User: Which surface of the sulfur carrier protein ThiS, from the Bacteroidota/Chlorobiota group, does this 94-residue minibinder cover?

Target: MKVRVNSEKYELNDGDRVIALLKRLDLEGKKGFAVAVNAEVVPRSRWSDFLLHEEDEIIIISAAQGG

Starting binder: NMKIKKLKKKLEKLKNQLVPIIDRYYKSRGRVIPKHIKEIYVEAMKDSDDPVAFFPGMDEKDAKKLKKTMKKYRKVKKKLEKEEKKEKKKELNQ

Predicted structure:
């Protein structure tokens, strides 16, 4: 399935959850960032359970993106 | 539940203090940020020891306000999460 992360397209496996995306982006275990899916903030406690779908719009904000 | 309501109200008040700071930062750079993006920033800053790092070059007066307000926000958010955890455990055990 394809999703958008900060306007860039990413290919994921069907049934992937937010945590799988974060692992791919090397963000799992890092602090100081937040994730939203379709304008809904997904808290850290929900990352392992939050299911992603085709064409989901994901926004990730961290201090490293301030540049 | 009364505690949870009070804490949620405090968080909203603090969030409303943070929004103009973020708006000023981006407006000075010719940008307008949607409300939901500002809320994502607040959530990201909650987990950060240095919330000013999200806004390089922020005016020093606003940076000071941001730090101070985020310290308060973080404390209240921790309390709320603790109280919500207690309520959830009570429901599961009952």
């Amino acid at each position: 399935m394809k999703v958008r992360v900060n306007s860039e397209k990413y290919e994921l496996n069907d049934g992937d959850r937010v945590i799988a995306l974060l692992k791919r982006l090397d963000l799992e275990g890092k602090k100081g960032f937040a994730v939203a899916v379709n304008a809904e903030v997904v808290p850290r406690s929900r990352w392992s359970d939050f299911l992603l779908h085709e064409e989901d719009e994901i926004i990730i904000i961290s201090a490293a993106q301030g540049g | 539940n009364m505690k949870i309501k009070k804490l949620k109200k405090k968080l909203e008040k603090l969030k409303n203090q943070l929004v103009p700071i973020i708006d000023r930062y981006y407006k000075s750079r010719g940008r307008v940020i949607p409300k939901h993006i500002k809320e994502i920033y607040v959530e990201a800053m909650k987990d950060s020891d240095d919330p000013v790092a999200f806004f390089p070059g922020m005016d020093e007066k606003d940076a000071k306000k941001l730090k101070k307000t985020m310290k308060k926000y973080r404390k209240v958010k921790k309390k709320l999460e603790k109280e919500e955890k207690k309520e959830k455990k009570k429901e599961l055990n009952q």

Advisor: It covers a largely hydrophobic patch formed by target strand residues A34, A36, I59 and I61 and the loops around them. The binder lays its second helix across this patch, with F54 reaching in from a loop. Everything described here, structures and outcomes alike, comes from computational prediction and may differ from real binding.

User: Does K9A/D47T sacrifice predicted binding strength?

Advisor: Yes, predicted strength falls, and the starting design remains the baseline. Binder K9, in the first helix, has no lasting target contact, while D47, in the second, only grazes target K31, G32, F33 and R44. The variant has no reliable pose, and such sparse contacts don't explain why.

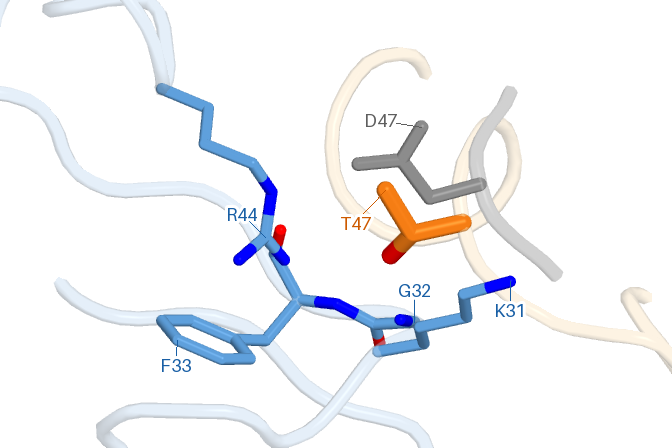
D47T overlaid on the earlier pose near target K31, G32, F33 and R44, with the old side chain gray, the new one orange and target residues blue. Throughout, dashed lines are the polar contacts of just the one model drawn; some don't hold up in repeat predictions, and the text doesn't count them.

User: Is Y41F/D47Q expected to increase affinity?

Advisor: No, a decrease is expected, so neither change is kept. Binder Y41 rests against target I61, and phenylalanine keeps its ring but lacks the hydroxyl. Glutamine at 47 is longer than aspartate and uncharged. The complex is too uncertain to show which difference matters.

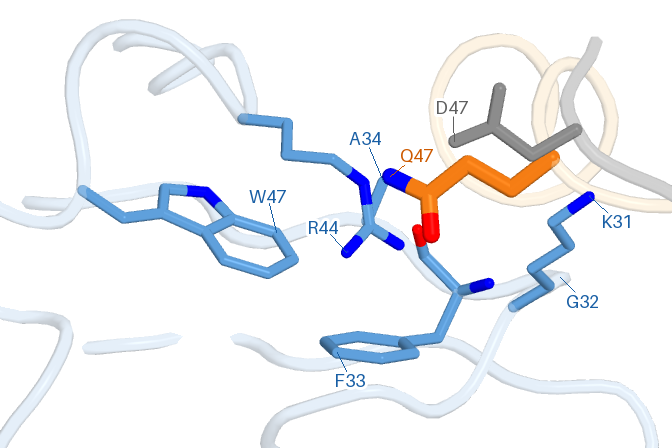
D47Q overlaid on the earlier pose beside target K31, G32 and R44.

User: Does H36F/I40A compromise modelled binding relative to the baseline?

Advisor: No, it's a large predicted improvement and becomes the baseline. Binder H36 touches only target A39, whereas F36 covers target A36 as well. Binder I40 presses on target A34, A36, I59 and I61, while A40 just brushes A34, V41 and I61. Binder E43 also gains a contact with target P43.

A nonpolar ring suits the exposed alanine methyl groups, and a smaller residue one turn along may let the helix settle more comfortably. That is an inference about the pair, since neither change appears alone.

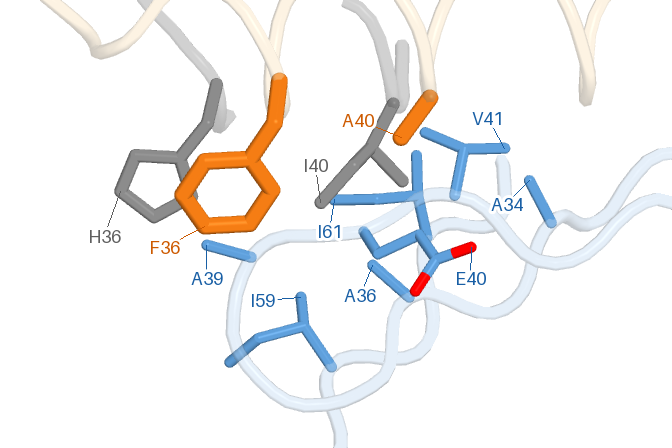
H36F and I40A with target A34, A36, A39, V41, I59 and I61.

User: Is predicted binding diminished in the Y41F/P56A variant?

Advisor: Yes, greatly, and the baseline stays. Binder F41 still meets target I61, as the tyrosine does. In the binder's loop, P56 touches target G66, and alanine loses that contact. Proline also restrains the backbone, so the loop may loosen, though the missing tyrosine hydroxyl could matter too.

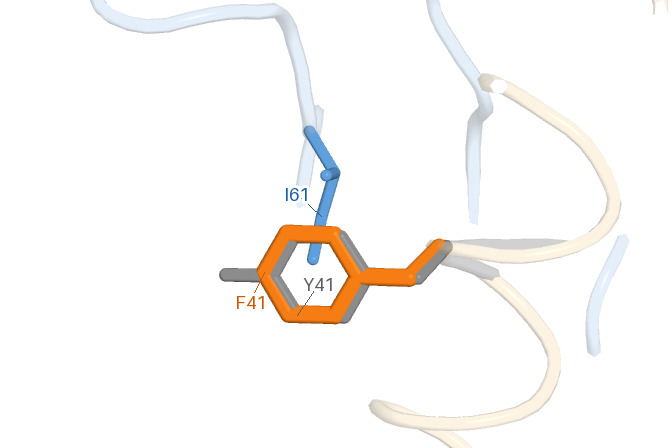
Y41F beside target I61.

User: I'm tempted to drop F36N/E43Q. Would that mean missing a better binder?

Advisor: No, drop it; predicted binding declines sharply. Asparagine puts a small polar amide where binder F36 covers target A36 and A39. Glutamine removes the charge from binder E43, which lies against target A34, V41 and P43. No dependable pose emerges, and lost hydrophobic cover is one plausible reason.

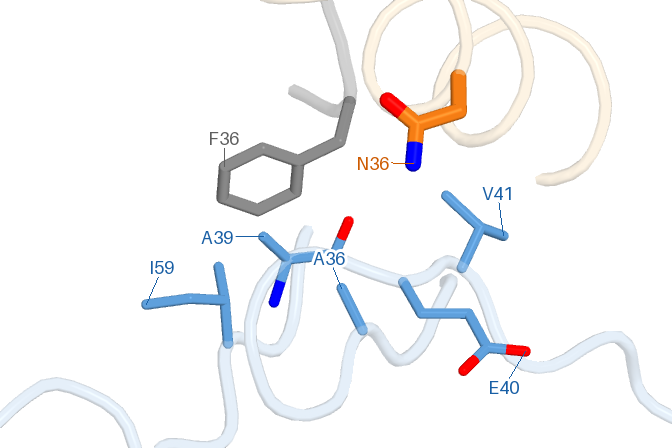
F36N overlaid on the earlier pose near target A36, A39 and I59.

User: Does A53I/F54R cost binding strength in the model?

Advisor: Yes, a great deal, so it is set aside. In the binder's loop, A53 skims target A63, and F54 lies against target G32, I61, S62 and A63. The variant can't be placed with confidence. Arginine brings a charge to a spot that suits a flat nonpolar ring, and the branched isoleucine may crowd the loop.

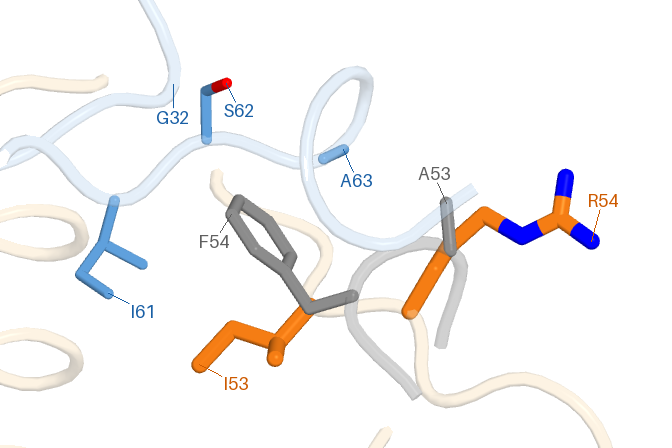
A53I and F54R overlaid on the earlier pose near target G32, I61, S62 and A63.

User: Should F36I/A44V be expected to raise affinity?

Advisor: No, a large drop is expected, and the baseline holds. Isoleucine keeps binder position 36 hydrophobic but lacks the ring's broad face. Binder A44 sits against target F33 and A34, where valine's extra methyl groups may not fit. Both residues also branch close to the backbone, which helices tend to disfavor. With no trustworthy pose, these remain possibilities.

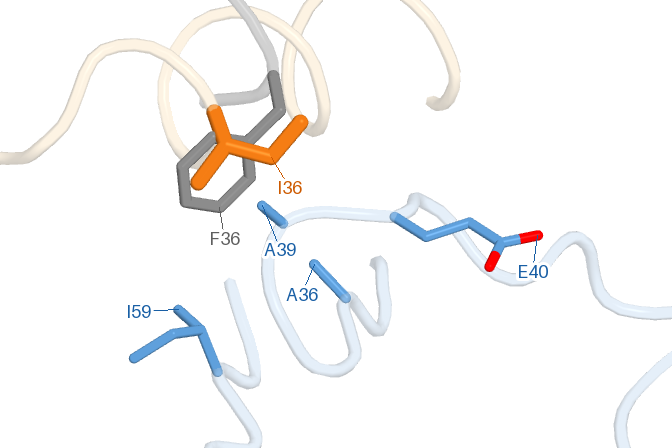
F36I with target A36, A39, E40 and I59.

User: Does D47E/F54N compromise predicted binding?

Advisor: Yes, severely, so neither change carries forward. In the baseline, binder D47 leans on target K31, hydrogen bonds to the backbone of G32 and forms a salt bridge with R44. Glutamate preserves all of this.

Binder N54 keeps contact with target A63 but gives up G32, I61 and S62. It instead touches target A64 and hydrogen bonds to its backbone, as does binder S48. This points toward the lost ring as the problem, with the new hydrogen bonds apparently unable to compensate.

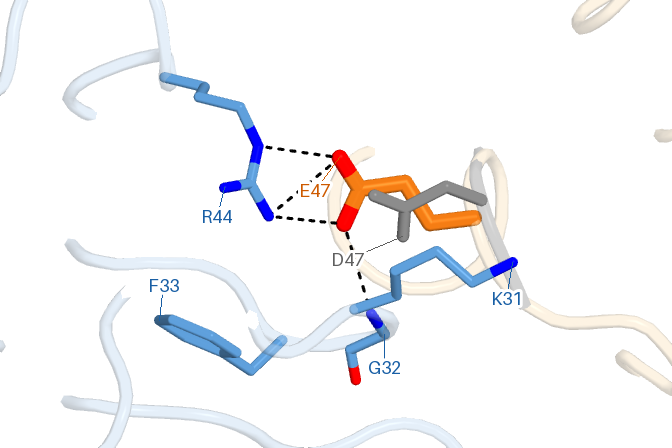
D47E with target K31, G32, F33 and R44.

User: Is modelled binding weaker with F36L/A44V?

Advisor: Yes, much weaker, and the pair is discarded. Leucine suits a helix better than isoleucine, yet again there is no credible pose. It may cover target A36 and A39 less well than the ring does, or the valine shared by both variants may crowd target F33 and A34.

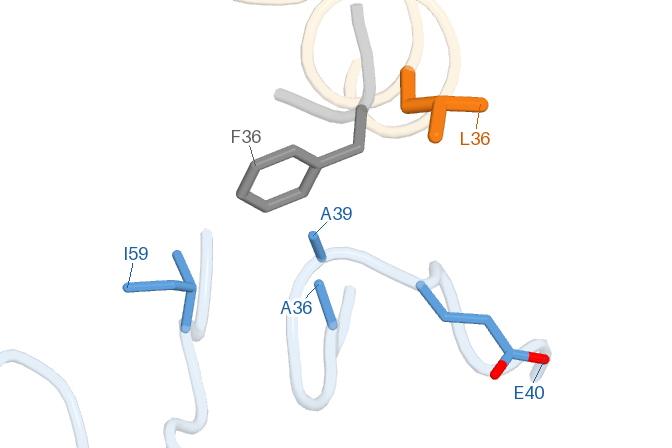
F36L overlaid on the earlier pose near target A36, A39 and I59.

User: Would skipping A44V/F54Y mean missing a better binder?

Advisor: No, it is predicted to bind far worse, with no well-defined pose. Binder F36 is intact this time, which adds to the suspicion that valine is too bulky against target F33 and A34. However, tyrosine at 54 adds a hydroxyl that may be awkward to accommodate near target G32 and I61, so valine's effect still isn't isolated.

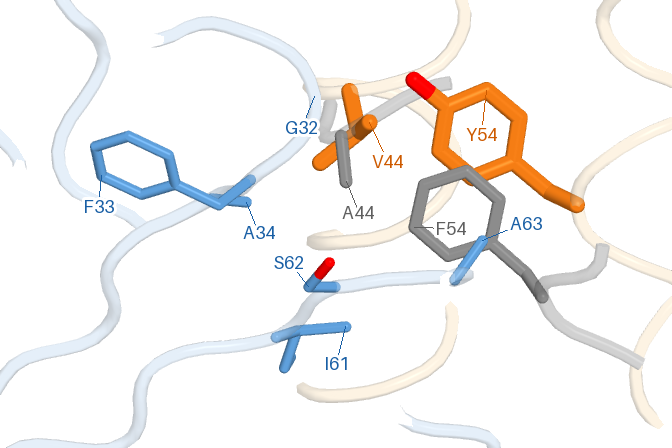
A44V and F54Y with target G32, F33, A34, I61, S62 and A63.

User: Does Y41Q/A44S give up any predicted strength?

Advisor: Yes, a lot, and the baseline is unchanged. Glutamine replaces the binder ring that meets target I61, and serine puts a hydroxyl next to target F33 and A34. The model finds no convincing placement. Burying polar groups without partners is costly, which could count against either change.

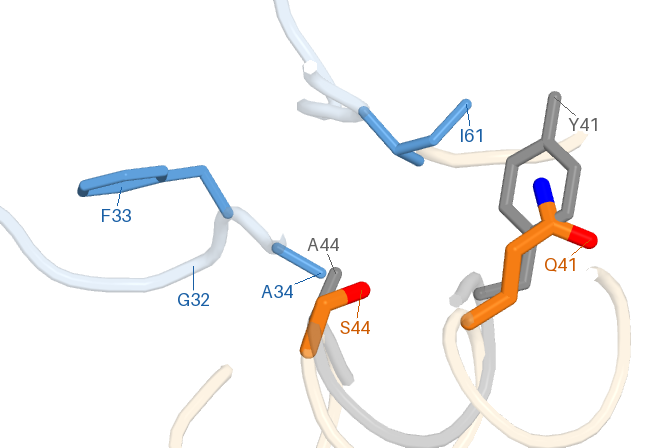
Y41Q and A44S overlaid on the earlier pose near target F33, A34 and I61.

User: Is higher affinity expected from A40V/P56L?

Advisor: No, much lower affinity is expected, so this step isn't kept. Binder V40 sits firmly on target A34 and I61, which alanine only brushes. But L56 loses the proline's contact with target G66, and binder D47 slips away from target K31. Valine may shift the helix, or the loop may again miss its proline. Firmer contact at one position need not improve the whole interface.

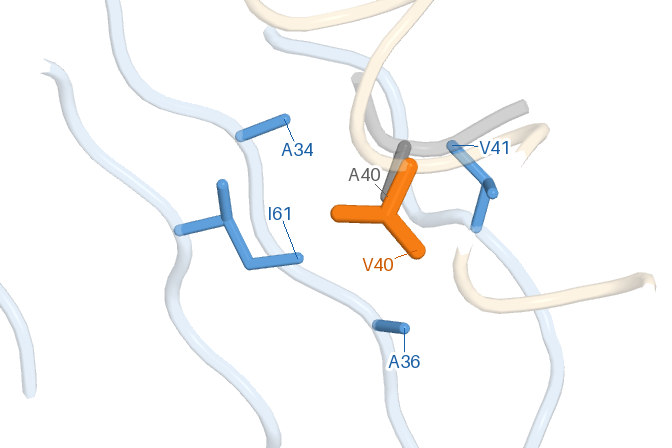
A40V with target A34, A36, V41 and I61.

User: Does A40W/D47A compromise binding in the prediction?

Advisor: Yes, heavily, and it is left behind. Tryptophan probably has too little room where binder A40 faces target A34, V41 and I61. Alanine at 47 also lacks the side chain to bond with target G32 or R44. Either could account for the absence of a reliable pose.

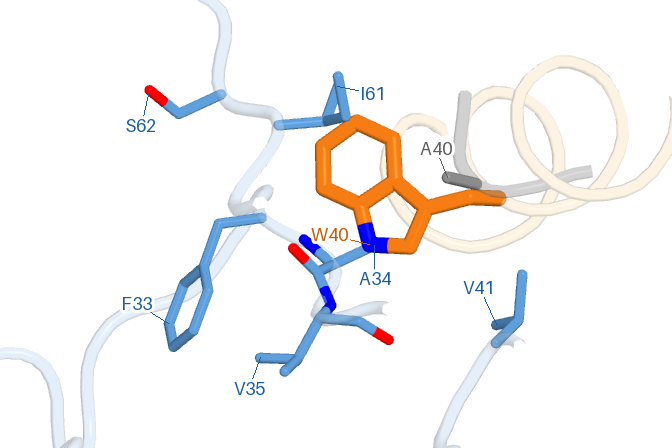
A40W overlaid on the earlier pose among target A34, V41 and I61.

User: Is computed binding diminished with V19F/K46S?

Advisor: No, it is enhanced, and this becomes the baseline. Binder position 19, in the first helix, and position 46, in the second, make no sustained target contact before or after. The contacts therefore don't explain the gain, though an effect on the binder's own fold is possible.

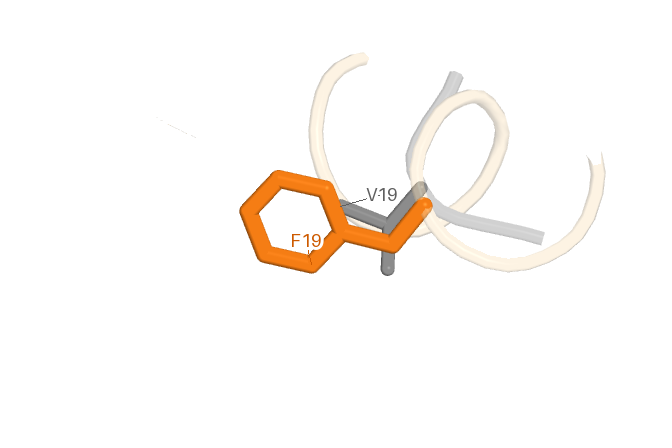
V19F, with no target residue near enough to be drawn.

User: I'm tempted to leave out D47T/E91L. Would I miss a better binder?

Advisor: Yes, keep it; it is predicted to bind better and is the new baseline. Binder T47 trades the salt bridge with target R44 for a packing contact, while still touching K31 and hydrogen bonding to the backbone of G32. Its own backbone now bonds to target G32 too, and binder F36 and I37 gain contacts with target I59. Position 91, in the binder's third helix, stays clear of the target.

Threonine's hydroxyl and methyl plausibly suit this mixed polar and nonpolar edge, although E91L may contribute. D47T also appears in the first step, where predicted binding falls, so its value may depend on the rest of the sequence.

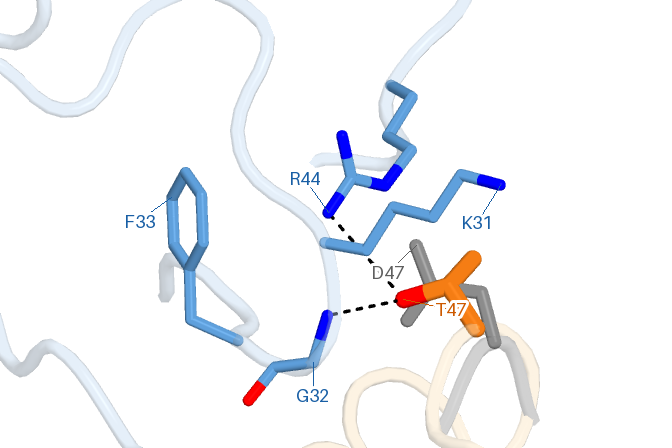
D47T with target K31, G32, F33 and R44.

User: Does F36K/F54M sacrifice modelled strength?

Advisor: Yes, much of it, so the baseline stands. Lysine brings a charge to where binder F36 covers target A36, A39 and I59. Methionine is nonpolar but more flexible than the F54 ring, which lies on target G32, S62 and A63. With both rings gone, the pose is uncertain.

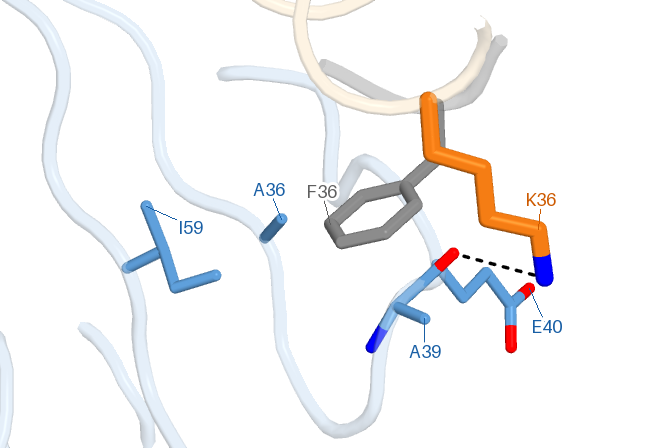
F36K with target A36, A39, E40 and I59.

User: Which design comes out best, and what does this target want?

Advisor: The best carries V19F, H36F, I40A, K46S, D47T and E91L. It has a confidently modelled interface and is predicted to bind far better than the start.

Final binder: NMKIKKLKKKLEKLKNQLFPIIDRYYKSRGRVIPKFIKEAYVEAMSTSDDPVAFFPGMDEKDAKKLKKTMKKYRKVKKKLEKEEKKEKKKLLNQ

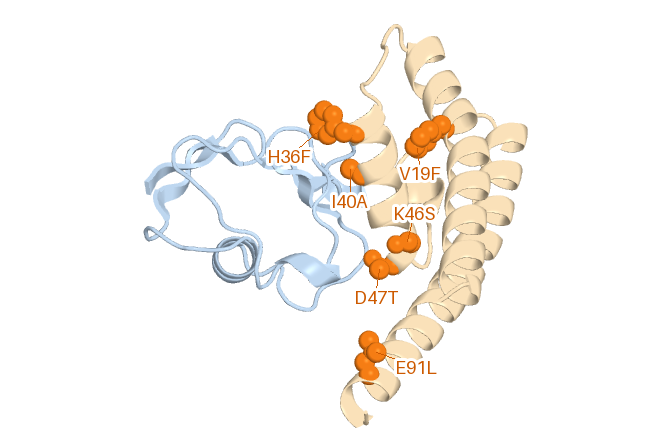
The final complex, with the target pale blue, the binder pale orange and side chains that differ from the start as orange spheres.

The predictions favor a phenylalanine at each end of the patch: binder F36 over target A36, A39 and I59, and binder F54 against target G32, S62 and A63. Between them, they favor small alanines at binder 40 and 44, facing target I61, F33 and A34. Binder I37 and Y41 cover target I59 and I61, while binder E43 lies along target A34 and V41. At binder 47, they favor a short polar side chain that can hydrogen bond to the target's G32 backbone, with no strict need for a salt bridge.

In the improved designs, the predictions argue against replacing either phenylalanine, enlarging the two alanines, adding polar groups over the hydrophobic patch, or giving up binder Y41 or P56. Every change comes paired with another, so these preferences are inferred from combinations.